# Designing a nanobody against a diguanylate cyclase

The binder covers a surface formed by two helical stretches and their adjoining loops, where leucine and valine side chains lie among histidines and charged residues. The target is a diguanylate cyclase from an Actinomycetota bacterium, possibly a single domain of it. All structures and outcomes here are computed predictions, and none comes from an assay.

Target sequence: MSQMDGIFSHDGVKDVLTHCASPPFFYQSLNREIALSERKGHIFSLIRIVLNMSSDYEVKIIEFSHVLRNLTRDEDLVARLGELEFTILLRGEEREAATFRKRIALHYENEIIRGISQVTVVPGEGALEILNRLDAEDLLSLS

Starting nanobody: DVQLQASGGGSVQAGGSLRLSCVASQNISSFFSMGWYRQVPGSQRERVALIFPNGIIYAGSVEGRFTISRDNAKNSIYLQMNNLKPEDSAVYYCRAIGDTAYWGQGTQVTVSS

The predicted pose of the binder on its target:
């Protein structure tokens, strides 16, 4: 692994390497989505994807980020929140999130992905609460 | 059931070109992605190119030499392969992702030095 600011460098909106949403932009977007969910009753899910480390991981995360963006809709958000970690803000409930996980698995078939976890918003839940639930959720292998 | 028929393989000298075609038995606009993979005996299949409704991804080893394209009216995708090298020799497979993964039969590409 290279020790580089460029891997996590961002302009406050986009990650420099993958051009996925940056952590600050993701957290801002999550707060907005929670507020919209409370006001309009919209349901959303978070999907956390962790990749395996490899000697060529930068090439792989760039390709992975392109696949994710091509599989998501305009209203969904793809963020890079860690060196090998992506989180998707997906407008949809648990079933839609599970369907999306299947699409990812079909493109990779256990090649690069260490695991995926998901949570769906619960009424009254704030950003810290849903993120803590996501962090506590077991990473599942693809299937 | 979805059927994918790949064709256009053959033998060519290094530096030459080939064009692969893949025809689907159903409307390809409903797939989330389609693509080309290749396999040398004894190795795993490797992804060569993917095409999405709004994007294209190439393996680094073929970028700048290969071009994937799509014709929804003909339910087909294509792979234009230019400046072929001996290491491009493989069986090439077409793939589509819908509710599951669908694979075509392979077409052999042989590039002699």
């Amino acid at each position: 692994m290279s020790q580089m600011d460029g891997i996590f460098s961002h302009d406050g909106v986009k990650d420099v390497l993958t051009h996925c949403a940056s952590p600050p932009f993701f957290y801002q977007s999550l707060n907005r989505e929670i507020a919209l969910s409370e006001r309009k009753g919209h349901i959303f899910s978070l999907i956390r994807i962790v990749l395996n480390m490899s000697s060529d991981y930068e090439v792989k995360i760039i390709e992975f980020s392109h696949v994710l963006r091509n599989l998501t809709r305009d209203e969904d958000l793809v963020a890079r929140l860690g060196e090998l970690e992506f989180t998707i803000l997906l407008r949809g409930e648990e079933r839609e999130a599970a369907t999306f996980r299947k699409r990812i698995a079909l493109h990779y078939e256990n090649e690069i992905i260490r695991g995926i976890s998901q949570v769906t918003v619960v009424p009254g839940e704030g950003a810290l609460e849903i993120l803590n639930r996501l962090d506590a959720e077991d990473l599942l292998s693809l299937s | 059931d979805v059927q994918l028929q790949a064709s256009g393989g053959g033998s060519v000298q290094a530096g030459g070109s080939l064009r692969l075609s893949c025809v689907a038995s159903q409307n390809i606009s409903s797939f989330f992605s389609m693509g080309w993979y290749r396999q040398v005996p004894g190795s795993q299949r490797e992804r060569v190119a993917l095409i999405f409704p709004n994007g294209i991804i190439y393996a680094g080893s073929v970028e700048g030499r290969f071009t994937i394209s799509r014709d929804n009216a003909k339910n087909s995708i294509y792979l234009q392969m230019n400046n072929l090298k001996p290491e491009d020799s493989a069986v090439y497979y077409c793939r589509a992702i819908g509710d599951t993964a669908y694979w075509g039969q392979g077409t052999q590409v042989t590039v002699s030095s």

Numbering runs sequentially along each chain, without an antibody scheme. Every mutation is in the binder, and each trial is compared with the baseline, the best design so far.

Initially, the binder's CDR1 loop meets target Arg103 and His107, CDR2 covers target His66, Val67, Asn70 and Leu71, and CDR3 reaches target Lys102, Leu106 and His107. Framework Arg47 forms a salt bridge with target Glu63.

## Trial 1

Would leucine in place of Ile57 make the binder better? Probably not; it looks worse. This CDR2 isoleucine rests against target His66 and Val67, whereas leucine reaches only His66. Binder Ser33 also loses its packing against target His107. Moving the side chain's branch point seems to spoil the fit.

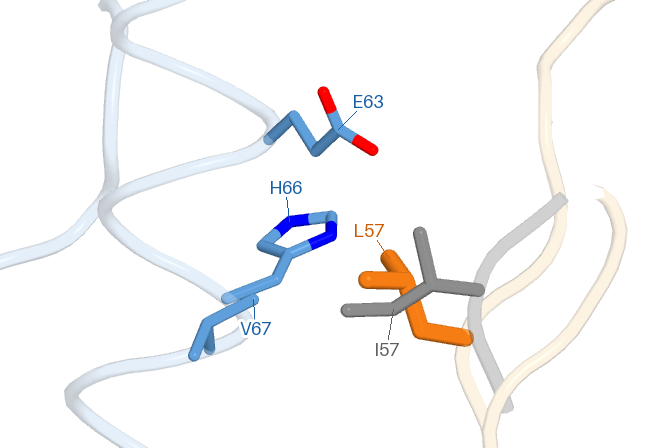
Leucine (orange) in place of Ile57 (gray), with target Glu63, His66 and Val67 (blue). Here and below, any dashes link polar atoms that lie close in one sampled model; the text follows the consensus of the predictions, so the two can differ.

## Trial 2

With serine in place of Arg95, is the design expected to keep, gain or lose binding? It is likely to gain, and becomes the baseline. The CDR3 arginine hydrogen-bonds to the backbone of target Leu106, while serine makes no lasting contact. The contacts do not explain the improvement.

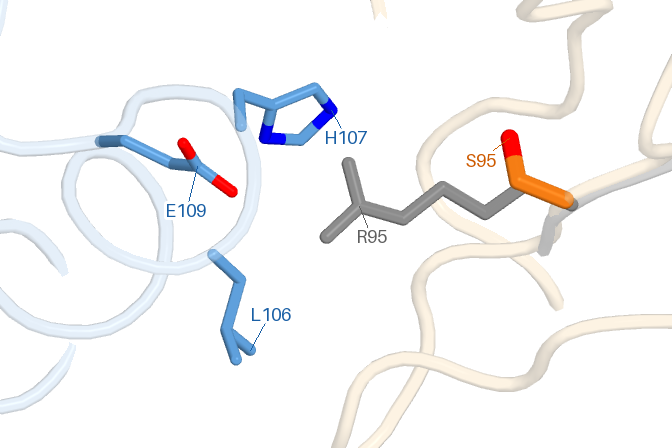
Serine in place of Arg95, with target Leu106, His107 and Glu109.

## Trial 3

Does valine in place of Ile57 tend to improve or spoil predicted binding? It seems to do neither, so isoleucine stays. Valine gives up the baseline's contact with target Glu63 but holds His66 and Val67. Nearby, binder Leu50 gains target His107 and binder Phe52 loses Val67. Valine branches near the backbone, like isoleucine, which may explain why it is tolerated.

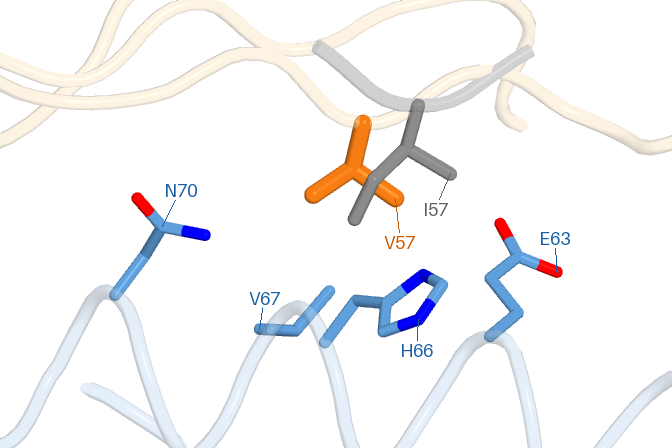
Valine in place of Ile57, with target Glu63, His66, Val67 and Asn70.

## Trial 4

Does glutamine in place of Ser33 give the target a stronger partner? No, a far weaker one is predicted. This CDR1 serine lies against target His107 and hydrogen-bonds to it. With glutamine, the binder has no reliable placement, perhaps because a longer side chain lacks room.

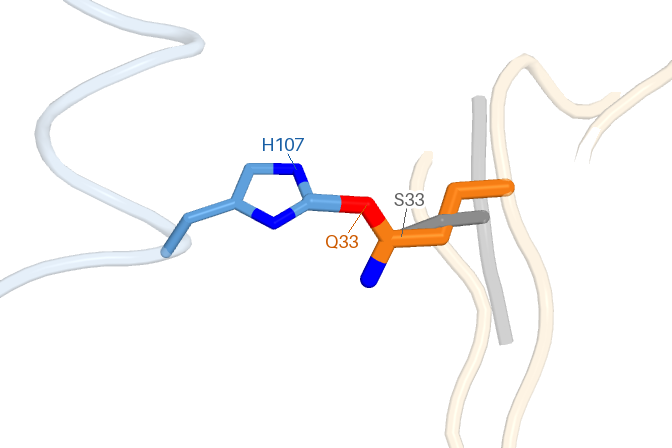
Glutamine in place of Ser33, with target His107.

## Trial 5

Would serine in place of Thr100 improve the binder? Probably not; it looks unchanged, and threonine stays. Either CDR3 residue only grazes target Leu106, so threonine's extra methyl group appears to matter little.

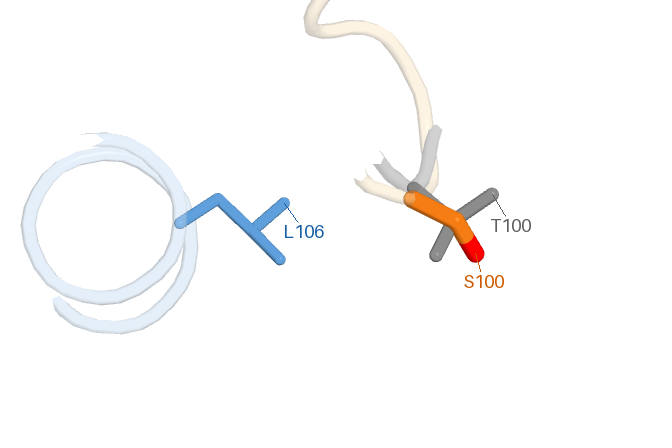
Serine in place of Thr100, with target Leu106.

## Trial 6

Should we expect isoleucine in place of Phe32 to preserve, raise or lower binding? It is likely to raise it, and is carried forward. Both CDR1 side chains lean on target Arg103, while binder Phe52 loses contact with target Val67. Isoleucine may suit the arginine's hydrocarbon stem better, though the contacts show no clear cause.

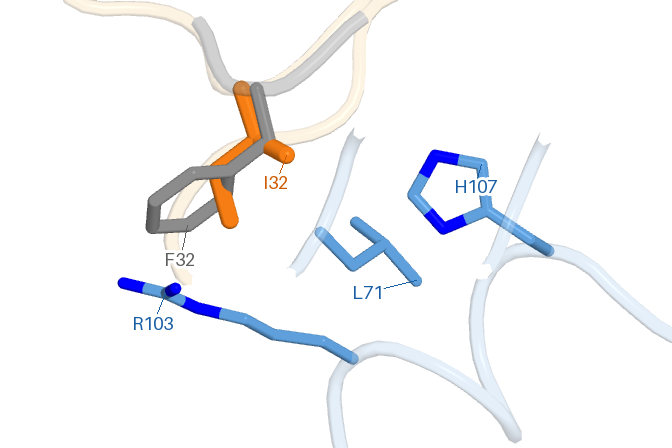
Isoleucine in place of Phe32, with target Leu71, Arg103 and His107.

## Trial 7

Do histidine in place of Ser33 and proline in place of Thr100 together improve or spoil binding? They are predicted to spoil it badly. In the baseline, Ser33 hydrogen-bonds to target His107 and Thr100 brushes target Leu106; the variant cannot be positioned with confidence. Crowding at position 33 would fit the glutamine result, but proline could also distort CDR3.

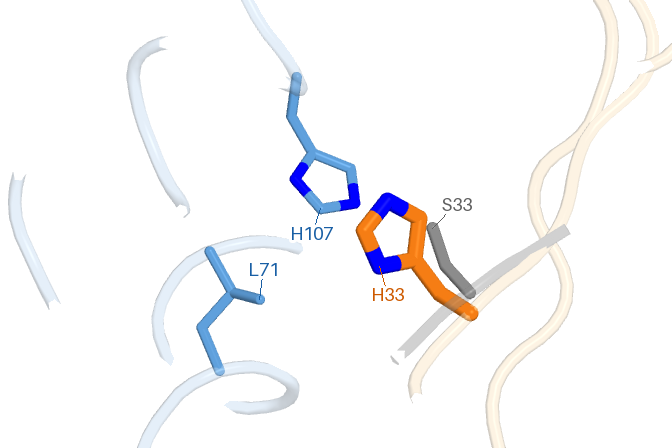
Histidine in place of Ser33, laid onto the earlier design's pose, with target Leu71 and His107.

## Trial 8

Does tyrosine in place of Phe52 make a stronger partner than the baseline? No, the prediction is a far weaker one. The CDR2 phenylalanine covers target Asn70 and Leu71. Tyrosine keeps Asn70 but trades Leu71 for packing and a hydrogen bond with target His107. Binder Arg47 loses its hydrogen bond to target Tyr108. The added hydroxyl may disturb how the binder sits.

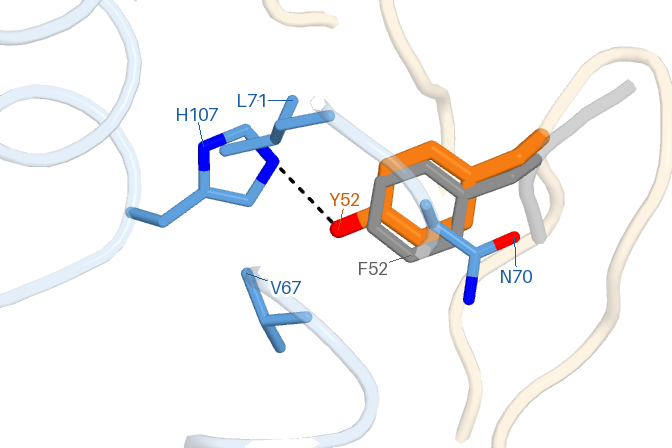
Tyrosine in place of Phe52, with target Val67, Asn70, Leu71 and His107.

## Trial 9

Would arginine in place of both Ser95 and Gly98 make the binder better? Probably, yes, and both CDR3 mutations join the baseline. Arg95 restores the hydrogen bond to the backbone of target Leu106. Gly98 skims that leucine, whereas Arg98 finds no steady partner. Binder Phe52 gains target His107, and binder Arg47 loses its packing against target Tyr108. Neither mutation can take the credit alone, especially since removing Arg95 helps in trial 2.

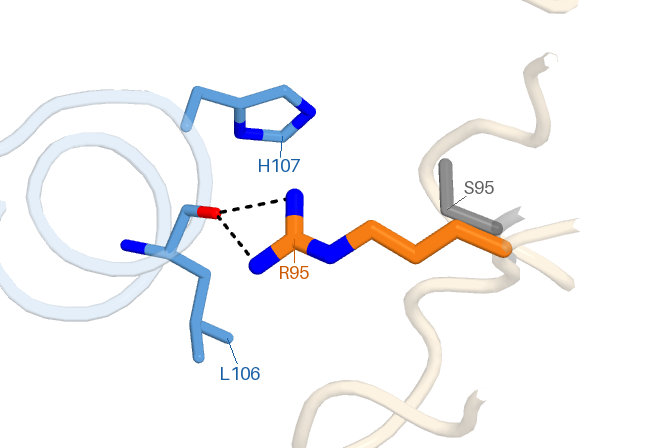
Arginine in place of Ser95, with target Leu106 and His107.

## Trial 10

With leucine in place of Phe52, is binding expected to hold, rise or fall? It is likely to fall sharply. Leucine keeps target Asn70 and Leu71 and adds Val67, but misses His107. Binder Asn54 gains hydrogen bonds to target Asn70 and Thr72, while binder Asp99 loses its backbone bond to target Lys102. The new contacts apparently cannot make up for the ring.

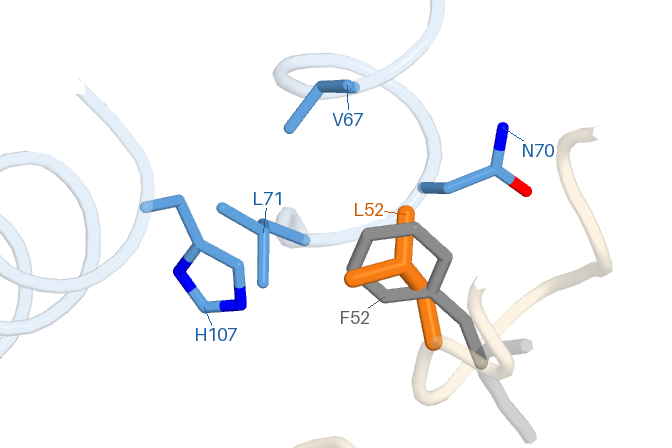
Leucine in place of Phe52, with target Val67, Asn70, Leu71 and His107.

## Trial 11

Does lysine in place of Asn54 tend to help or harm binding? It is predicted to help, and is kept. The CDR2 asparagine hardly reaches target Asn70, whereas lysine hydrogen-bonds to the backbone of target Arg69 and Thr72. Its length plausibly brings a charged amine to their carbonyl oxygens. Packing also returns between binder Arg47 and target Tyr108, and between binder Phe52 and target Val67.

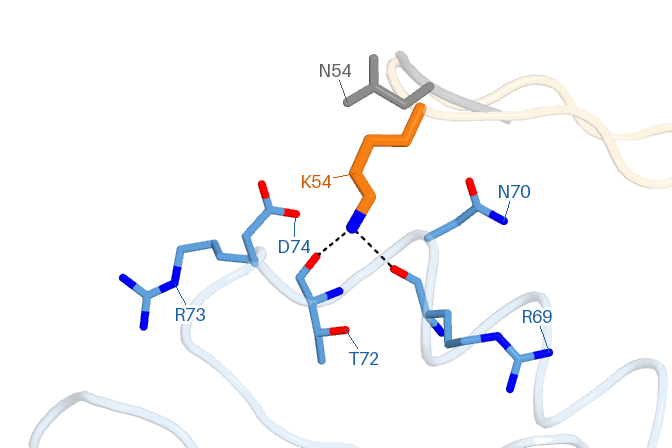
Lysine in place of Asn54, with target Arg69, Asn70, Thr72 and Asp74.

## Trial 12

Does valine in place of Ile97 give the target a stronger partner? No, an equivalent one is predicted, so isoleucine stays. Both CDR3 residues sit against target Leu106 and His107, although binder Arg47 loses its packing with target Tyr108. The smaller hydrophobic side chain seems sufficient.

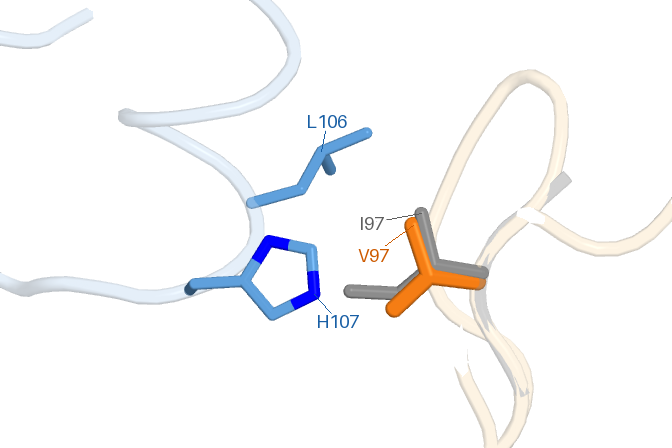
Valine in place of Ile97, with target Leu106 and His107.

## Trial 13

Would histidine in place of Phe52 improve the binder? Probably not; it looks far worse. Phenylalanine now spans target Val67, Asn70, Leu71 and His107, while the histidine variant settles into no dependable arrangement. A smaller, more polar ring presumably suits this partly hydrophobic patch poorly.

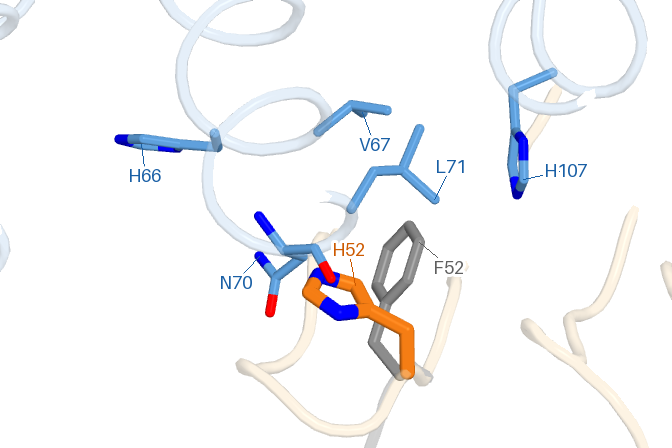
Histidine in place of Phe52, laid onto the earlier design's pose, with target Val67, Asn70, Leu71 and His107.

## Trial 14

On the present baseline, is tyrosine in place of Phe52 expected to preserve, raise or lower binding? It is likely to lower it. Tyrosine retains target Asn70, Leu71 and His107 and hydrogen-bonds to the histidine, but loses Val67. Binder Arg47 also stops packing against target Tyr108. Again, the hydroxyl seems to cost more than its bond returns.

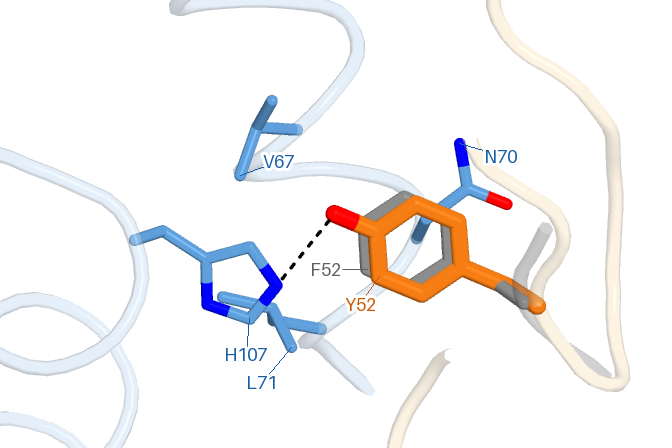
Tyrosine in place of Phe52, with target Val67, Asn70, Leu71 and His107.

## Trial 15

Does leucine in place of Gly55 improve or spoil predicted binding? It tends to spoil it. This CDR2 glycine's backbone hydrogen bond to target Asn70 gives way to packing against His66, Val67 and Asn70. Binder Leu50 and Ile57 gain contacts, but Arg47 lets go of target Tyr108 and Phe52 of target Leu71. The extra bulk may shift the binder.

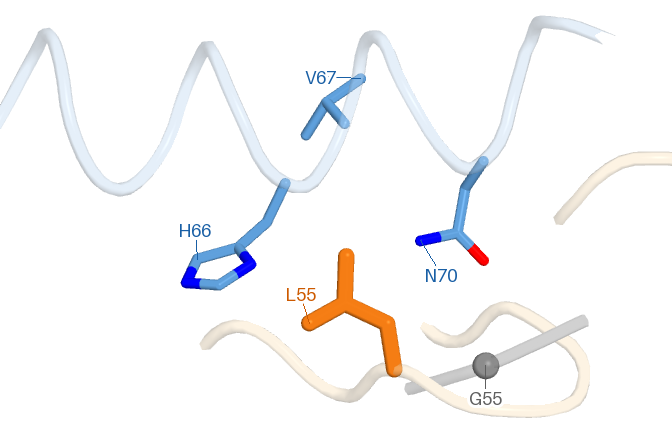
Leucine in place of Gly55, with target His66, Val67 and Asn70.

## Trial 16

Does methionine in place of Phe52 make a stronger partner? No, a weaker one is expected. Methionine holds target Val67 and Asn70 but loses Leu71 and His107. Neighbouring contacts rearrange, with binder Leu50 meeting His107 and binder Ile57 trading target Val67 for Glu63. A flexible chain seems less able than the flat ring to bridge the helices.

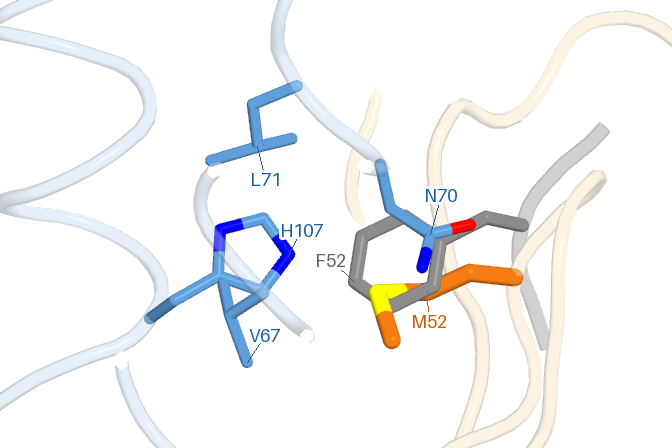
Methionine in place of Phe52, with target Val67, Asn70, Leu71 and His107.

## Trial 17

Would proline in place of Lys54 make the binder better? Probably not; it looks far worse. Lysine bonds to the backbone of target Arg69 and Thr72, whereas the proline variant yields no trustworthy complex. Proline cannot donate those hydrogen bonds and may also bend CDR2 out of shape.

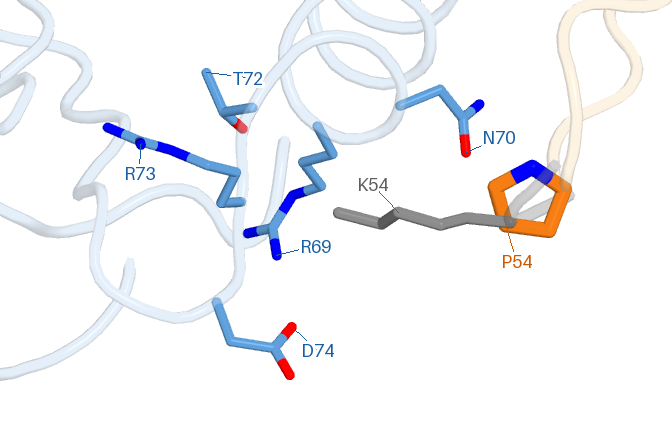
Proline in place of Lys54, with target Arg69, Asn70, Thr72 and Asp74.

## What this target wants from a binder

The best design comes from trial 11. It carries isoleucine in place of Phe32, lysine in place of Asn54 and arginine in place of Gly98, with Arg95 restored. It is predicted to be far better than the start, and its interface is modelled with confidence.

Final nanobody: DVQLQASGGGSVQAGGSLRLSCVASQNISSFISMGWYRQVPGSQRERVALIFPKGIIYAGSVEGRFTISRDNAKNSIYLQMNNLKPEDSAVYYCRAIRDTAYWGQGTQVTVSS

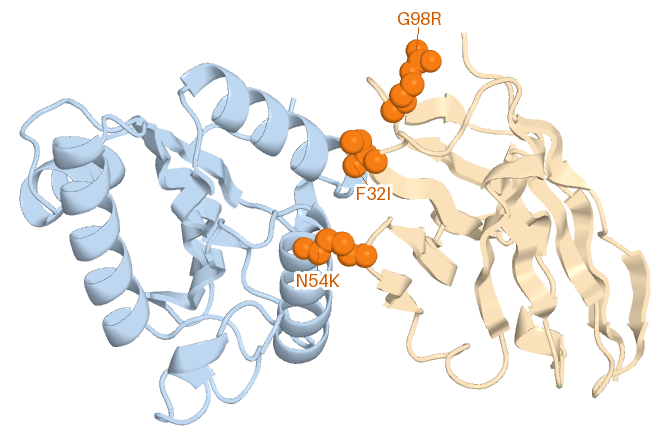
The final complex, with the target pale blue, the binder pale orange and side chains that differ from the start as orange spheres.

The predictions favor a hydrophobic centre on the binder: phenylalanine at 52 between the target's helices, isoleucine or valine at 57 and 97, and isoleucine at 32 against target Arg103.

Around it, they favor a small serine at 33 for target His107, lysine at 54 for the backbone of target Arg69 and Thr72, and glycine at 55 beside target Asn70. Binder Arg47 and Asp99 also supply polar contacts, though neither is varied. Arg95 and Arg98 are favored as a pair, with their separate roles unresolved.

The changes to avoid, by these predictions, are replacing Phe52, even with another ring, enlarging Ser33, and putting proline at 54 or leucine at 55 or 57.